Student: The starting design is a nanobody against immunity protein 51 of a polymorphic toxin system from Acidipropionibacterium.

Target: MTEPITVIDFDGGSSVNFDAGTHPADTAVRAAGHEPNGYFWEGLVQYAFPGAEALEMDSEADMFSATGDRAVLEKLAPWLDALLADPDRVSALISQADSDGVEFDD

Starting nanobody: QGQLVESGGGLVQPGGSLRLSCADAGSGFSNSVMAWYRQAPGKERELVARINSLGAAYYADFVKGRFTISRDNAKSTLYLQMNSLKPEDTAMYYCARIVVKPRGMEVYWGQGTRVTVSA

In silico complex, binder last:
């Protein structure tokens, strides 16, 4: 059972984090020829999430991590929950991202 | 870069409407995410709306249904229809092309068009 993604508060800021490689949508990422690592998810968030320009990405291969304004992160968390559980949505977004010239760092 | 040219700004009364246009003389418009940003004096530049190459649009919360972003890929032109304008919408409005690369998100800006909403 995957725990919901939540906003984590720390001294002077907030973040959203999740472990890479543990989600139903990973199958769509691999089928598209990518690795579902933290760097891949950074690229997809930057492409598809409105407000991504207000976030600072700090991911690693094993973990997605974004910091920024709490209000933006509160929207990001449920958006990610829905996305990571939806291989068809991820497949569609990868196709759109390719059409828009996105270069993933996976 | 110097390929994005905004137009359609001006002075309008509260409750009025304006339509902004952004012509992209460069290549690649049809394969890019486009956006409108705005910057009021003394404030940070903020996203107004984004639209991907397939026409899927996203709006900042302050828009509240008043603005509509659209694109015409055949004319390489981005639009922002602004209705029910308020004094707080007064800002320089910028057309932007958004590019996602391994090193991160890059935003290429136009020169901007001024919108002033006052009685």
């Amino acid at each position: 059972m995957t725990e919901p993604i939540t906003v984590i508060d720390f001294d002077g800021g907030s973040s959203v984090n999740f472990d890479a490689g543990t989600h139903p949508a990973d199958t769509a990422v691999r089928a598209a020829g990518h690795e579902p690592n933290g760097y891949f998810w950074e690229g997809l968030v930057q492409y598809a999430f409105p407000g991504a320009e207000a976030l600072e990405m700090d991911s690693e291969a094993d973990m997605f991590s974004a910091t920024g304004d709490r209000a933006v992160l509160e929207k990001l968390a449920p958006w990610l929950d829905a996305l990571l559980a939806d291989p068809d949505r991820v497949s569609a977004l990868i196709s759109q991202a390719d059409s828009d010239g996105v270069e993933f760092d996976d | 870069q110097g390929q994005l040219v905004e137009s359609g700004g001006g002075l309008v009364q509260p409750g009025g409407s304006l339509r902004l246009s952004c012509a992209d003389a460069g290549s690649g418009f049809s394969n890019s995410v486009m956006a409108w940003y705005r910057q009021a004096p003394g404030k940070e530049r903020e996203l107004v709306a984004r639209i991907n190459s397939l026409g899927a649009a996203y709006y900042a919360d302050f828009v509240k249904g008043r603005f509509t972003i659209s694109r015409d890929n055949a004319k390489s032109t981005l639009y922002l229809q602004m209705n029910s304008l308020k004094p707080e919408d007064t800002a320089m409005y910028y057309c932007a092309r958004i590019v996602v690369k391994p090193r991160g998100m890059e935003v290429y800006w136009g020169q901007g068009t001024r919108v002033t909403v006052s009685a």

How does it sit on the target?

Tutor: All structures and binding outcomes here come from computation, not measurement. Numbering runs sequentially along each chain. In CDR3, binder V100 rests against target Q46, Y47 and V102, while binder K101 forms a salt bridge with target E103. From CDR1 and CDR2, V33 leans on target Y47, R50 hydrogen-bonds to that tyrosine's backbone, and S53 hydrogen-bonds to target D100. Framework residues Y37 and D61 reach target E53 and K75.

Student: With that as the baseline, what does S32K/V100L do?

Tutor: It brings a large predicted loss. In the baseline, binder S32 grazes target D100, and V100 pairs its backbone with target E103. The variant cannot be placed reliably, so there are no new contacts to read. Leucine may fit the valine's site poorly, but either mutation could be responsible.

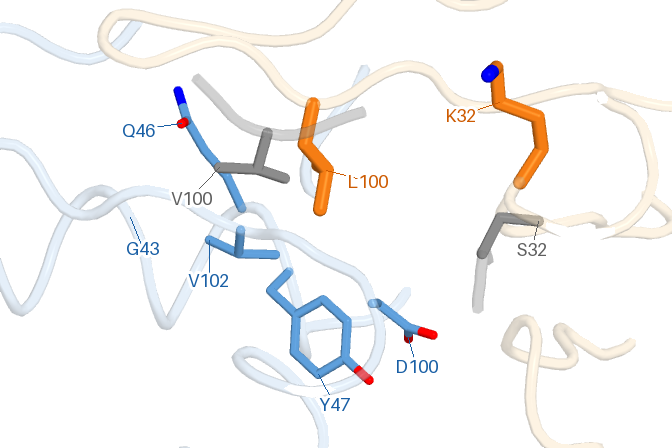
Binder V100L and S32K, with old side chains gray, new ones orange, and target G43, Q46, Y47, D100 and V102 blue. Only one of the repeated predictions is pictured each time, with dashes for its possible hydrogen bonds; a bond that most other predictions lack is treated as absent in the text.

Student: What about N52F/P102R?

Tutor: The modelled interaction gets stronger, and this becomes the baseline. In CDR2, position 52 trades a hydrogen bond to target Q96 for packing against Y47 and Q96. In CDR3, arginine keeps proline's contacts with target E103 and D105 and adds a hydrogen bond to the F104 backbone. A positive side chain plausibly suits that acidic loop, though this step cannot separate the two mutations.

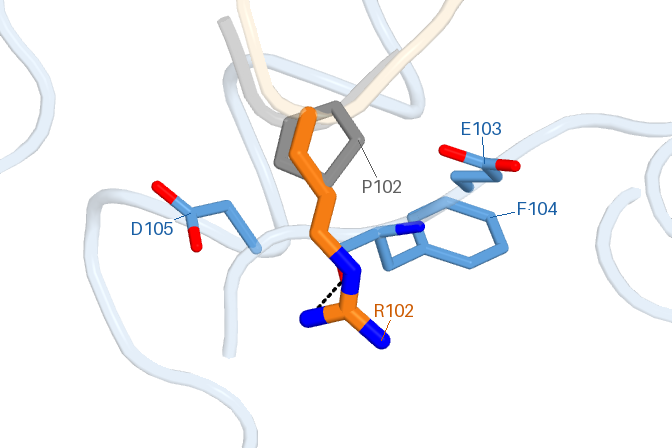
Binder P102R beside target E103, F104 and D105.

Student: How does Y58D fare?

Tutor: It is predicted to be beneficial and is carried forward. The CDR2 tyrosine lies against target P50, which the aspartate only brushes. Meanwhile, binder R50 gains contact with that proline and a hydrogen bond to the backbone of target A48. Removing the bulky ring may let the arginine settle closer.

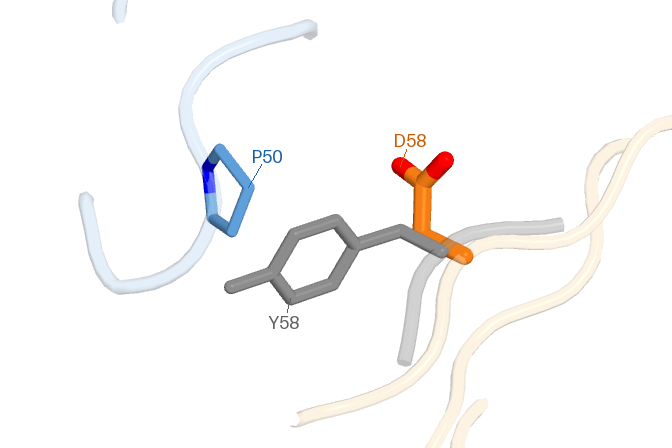
Binder Y58D next to target P50.

Student: And F52P/V107I?

Tutor: That gives a predicted gain, so both join the baseline. Proline gives up most of phenylalanine's contact with target Y47 and Q96, while the larger isoleucine in CDR3 closes up against target E53. Binder S32 gains a backbone hydrogen bond to target D100, and binder D58 now rests on target P50. The loops may seat better overall, but neither mutation can take the credit alone.

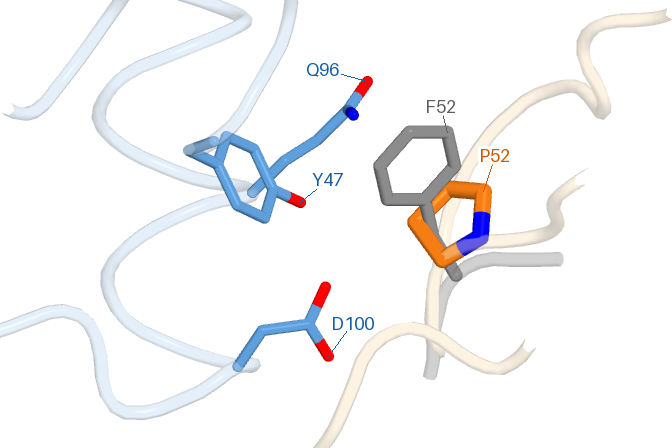
Binder F52P with target Y47, Q96 and D100.

Student: What happens with V100I?

Tutor: The modelled interaction gets weaker, so valine stays. Isoleucine retains the packing against target Q46, Y47 and V102 and the backbone pairing with E103, but binder R50 loses its hydrogen bond to target A48. The site may be snug enough that an extra carbon shifts other parts of the interface.

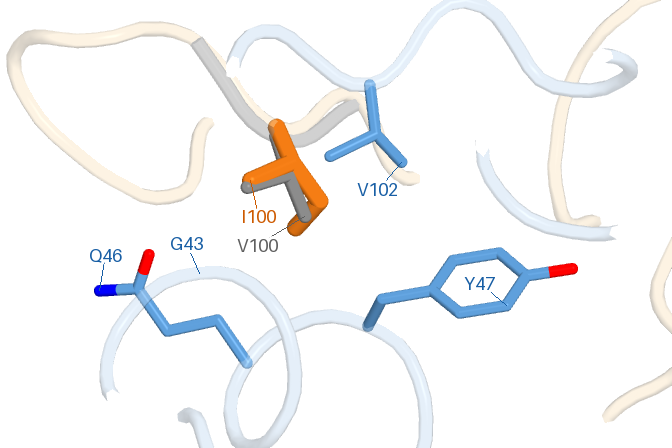
Binder V100I among target G43, Q46, Y47 and V102.

Student: What comes of V33Y/R102H?

Tutor: The pair is predicted to be severely damaging. Baseline V33 touches target Y47, and R102 lies along target E103 to D105, but no dependable arrangement emerges for the variant. Tyrosine might crowd its site, or histidine might lack arginine's reach and charge; the cause remains open.

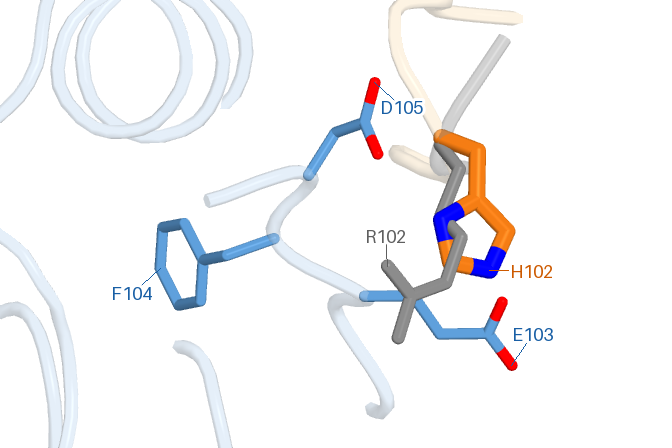
Binder R102H beside target E103, F104 and D105.

Student: How about P52Y/G104S?

Tutor: A large predicted loss follows. Tyrosine presses on target Y47 and Q96, which proline only skims, while binder position 104 still just grazes target Q46. New contacts appear, including a salt bridge from binder R103 to target E42, but binder S32 loses its bond to target D100, and R50 leaves target P50. This suggests that added contacts can come at the expense of better ones.

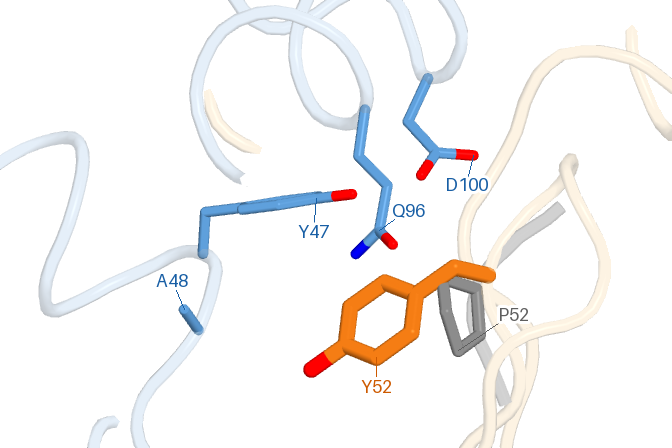
Binder P52Y with target Y47, A48, Q96 and D100.

Student: What does A56S/V100I do?

Tutor: It is predicted to be deleterious. Neither alanine nor serine at CDR2 position 56 makes lasting contact, and isoleucine keeps valine's partners, so the contacts offer no explanation. Since V100I also does worse alone, it is the likelier cause.

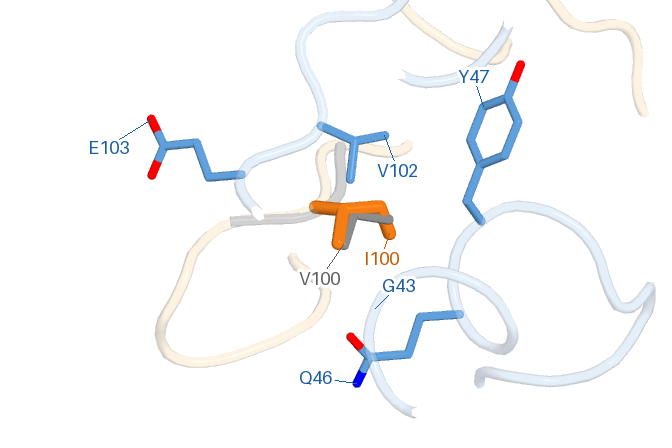
Binder V100I with target G43, Q46, Y47, V102 and E103.

Student: And S32Y/R50Y?

Tutor: The modelled interaction gets much weaker. In the baseline, binder S32 bonds through its backbone to target D100, and R50 bonds to the backbones of target Y47 and A48. The variant has no trustworthy placement. Tyrosine cannot reproduce arginine's array of hydrogen-bond donors, which may matter, although bulk at position 32 could also contribute.

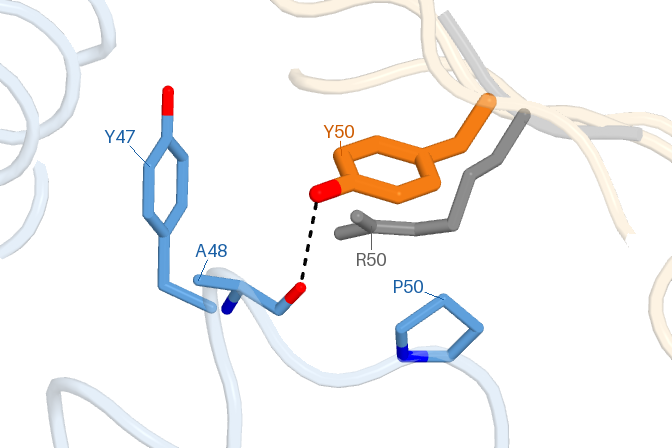
Binder R50Y near target Y47, A48 and P50.

Student: Where does S32R/V33N lead?

Tutor: To a large predicted loss. Binder position 32 loses its backbone hydrogen bond to target D100, and arginine scarcely meets that residue despite the opposite charge. Asparagine contacts target Y47 and D100, but puts a polar group where valine offers a nonpolar surface. Binder N31 also loses its bond to the target S99 backbone, so the pair may unsettle CDR1.

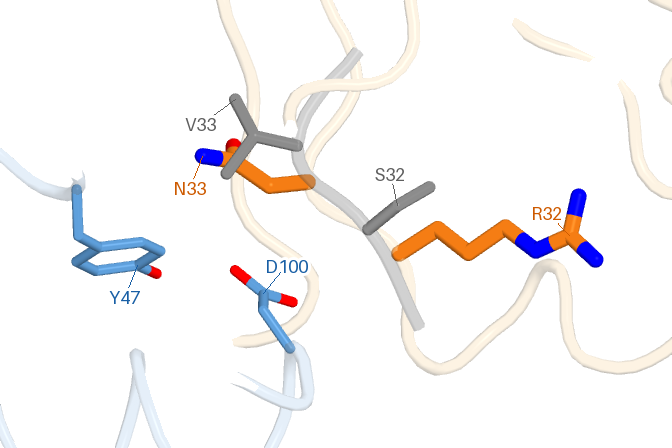
Binder V33N and S32R beside target Y47 and D100.

Student: What is the effect of G104N?

Tutor: It is predicted to be damaging. Like glycine, asparagine hardly reaches target Q46, but other contacts shift. Binder R103 gains a salt bridge with target D105, while R102 loses packing on target E103, and binder N31 and R50 each lose a hydrogen bond. Glycine may permit a CDR3 backbone shape that other residues disfavor.

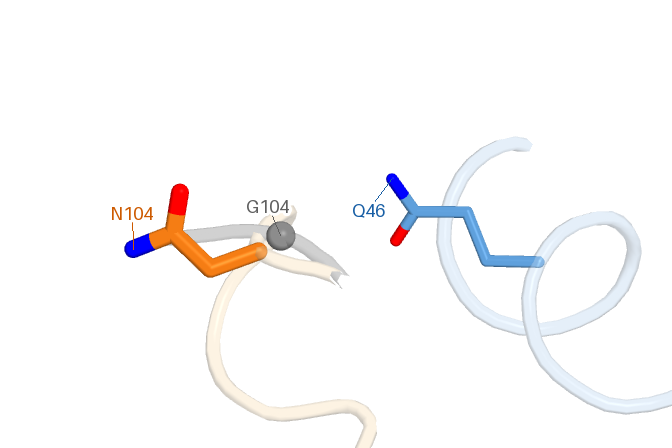
Binder G104N near target Q46.

Student: How does V100W compare with the baseline?

Tutor: The modelled interaction is far weaker. Tryptophan keeps valine's contacts and adds a hydrogen bond to the target Q46 backbone. However, binder S32 loses its bond to target D100, and binder V33 and R50 lose their packing on target Y47 and P50. The large ring probably props the surfaces apart, consistent with the smaller penalty for isoleucine.

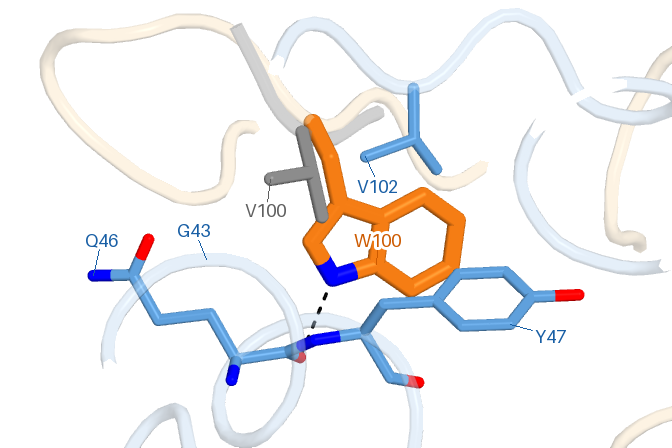
Binder V100W among target G43, Q46, Y47 and V102.

Student: What about L54S/G104P?

Tutor: This step is predicted to be strongly deleterious. In CDR2, serine, like leucine, only skims the target around Q96 and S99, while proline loses glycine's faint contact with target Q46. The hydrogen bonds from binder N31 and S32 disappear. A constrained CDR3 would fit the other results at position 104, but L54S may share the blame.

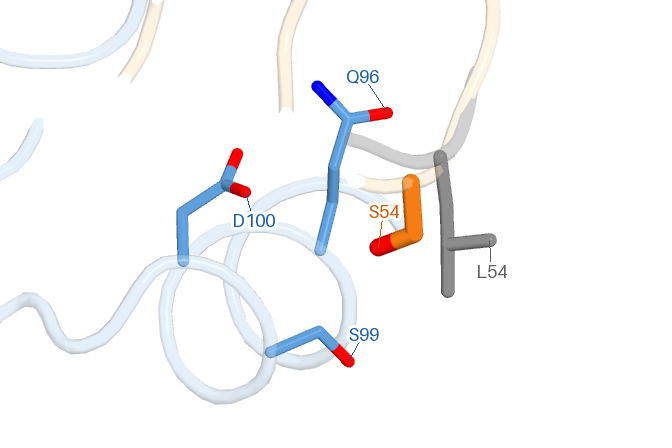
Binder L54S beside target Q96, S99 and D100.

Student: And A56D/M105L?

Tutor: Together they are predicted to be neutral, and the baseline stays. Binder position 56 still has no persistent partner. In CDR3, leucine covers target Q46, A52 and E53 just as methionine does, suggesting that a similarly sized nonpolar side chain can do the same job.

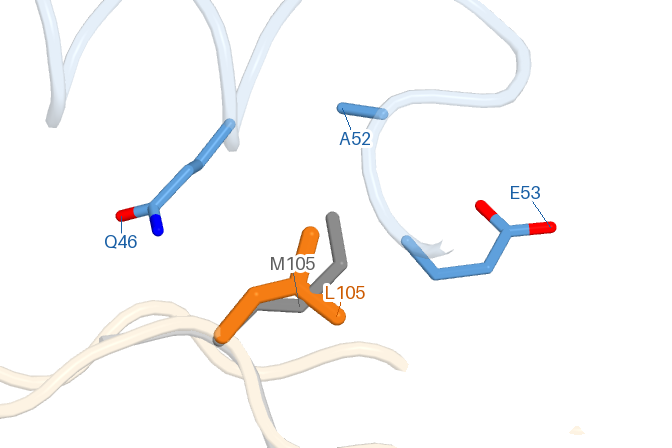
Binder M105L against target Q46, A52 and E53.

Student: What does K101R change?

Tutor: It is predicted to be tolerated, with no clear gain, so lysine remains. The CDR3 lysine lies against target E103, whereas arginine makes only glancing contact. Both keep a positive charge near the acidic loop, and close packing here may matter little.

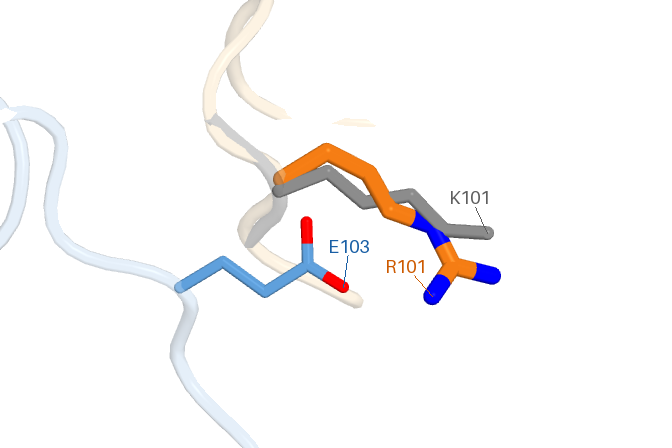
Binder K101R next to target E103.

Student: How does S53N/M105T turn out?

Tutor: The predicted loss is large. Asparagine keeps the backbone hydrogen bond to target D100 but loses the one from serine's hydroxyl. Threonine hydrogen-bonds to target Q46 but gives up methionine's packing across Q46, A52 and E53. Binder N31 and S32 lose their bonds too. Either mutation could explain the result, as each removes a local interaction.

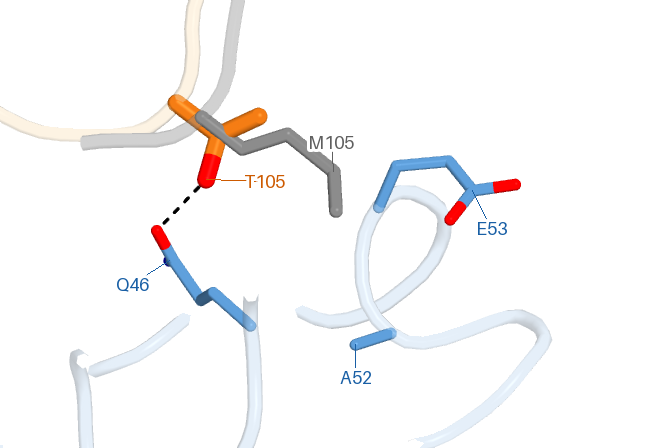
Binder M105T with target Q46, A52 and E53.

Student: Which design is best overall?

Tutor: The one carrying N52P/Y58D/P102R/V107I relative to the start. Its modelled interaction is much stronger than the starting design's, with moderate confidence in the predicted interface.

Final nanobody: QGQLVESGGGLVQPGGSLRLSCADAGSGFSNSVMAWYRQAPGKERELVARIPSLGAADYADFVKGRFTISRDNAKSTLYLQMNSLKPEDTAMYYCARIVVKRRGMEIYWGQGTRVTVSA

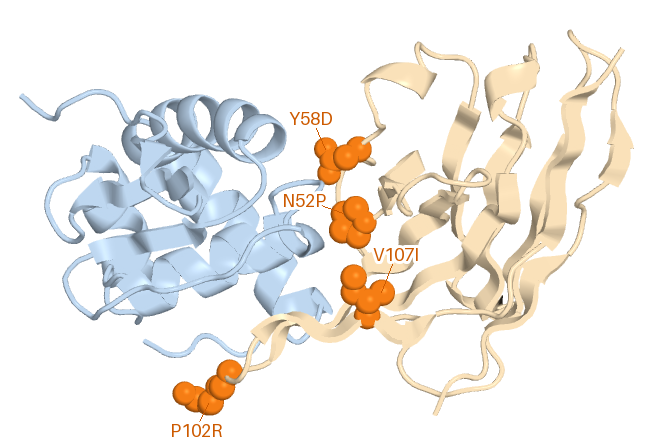
The whole final complex, with the target pale blue, the binder pale orange, and side chains differing from the start as orange spheres.

Student: So what does this target want from a binder?

Tutor: The predictions favor compact nonpolar side chains against the target helix bearing Q46 and Y47, most clearly valine at binder position 100 and probably at 33. Near target A52 and E53, they favor methionine or leucine at binder position 105, supported by binder Y37 and I107.

Hydrogen bonds surround this packing. Binder R50 holds the backbone of target Y47 and A48, binder N31, S32 and S53 engage target S99 and D100, and binder R102 follows the target's acidic loop from E103 to D105. Binder D61 adds a salt bridge to target K75.

The predictions also favor leaving room on the binder: aspartate over tyrosine at 58, glycine at 104, and probably proline at 52. They argue against enlarging V100 and, less certainly because those mutations come in pairs, against bulky residues at 32 or replacing V33, R50, S53 or R102. Above all, they disfavor adding a local contact at the cost of the surrounding network.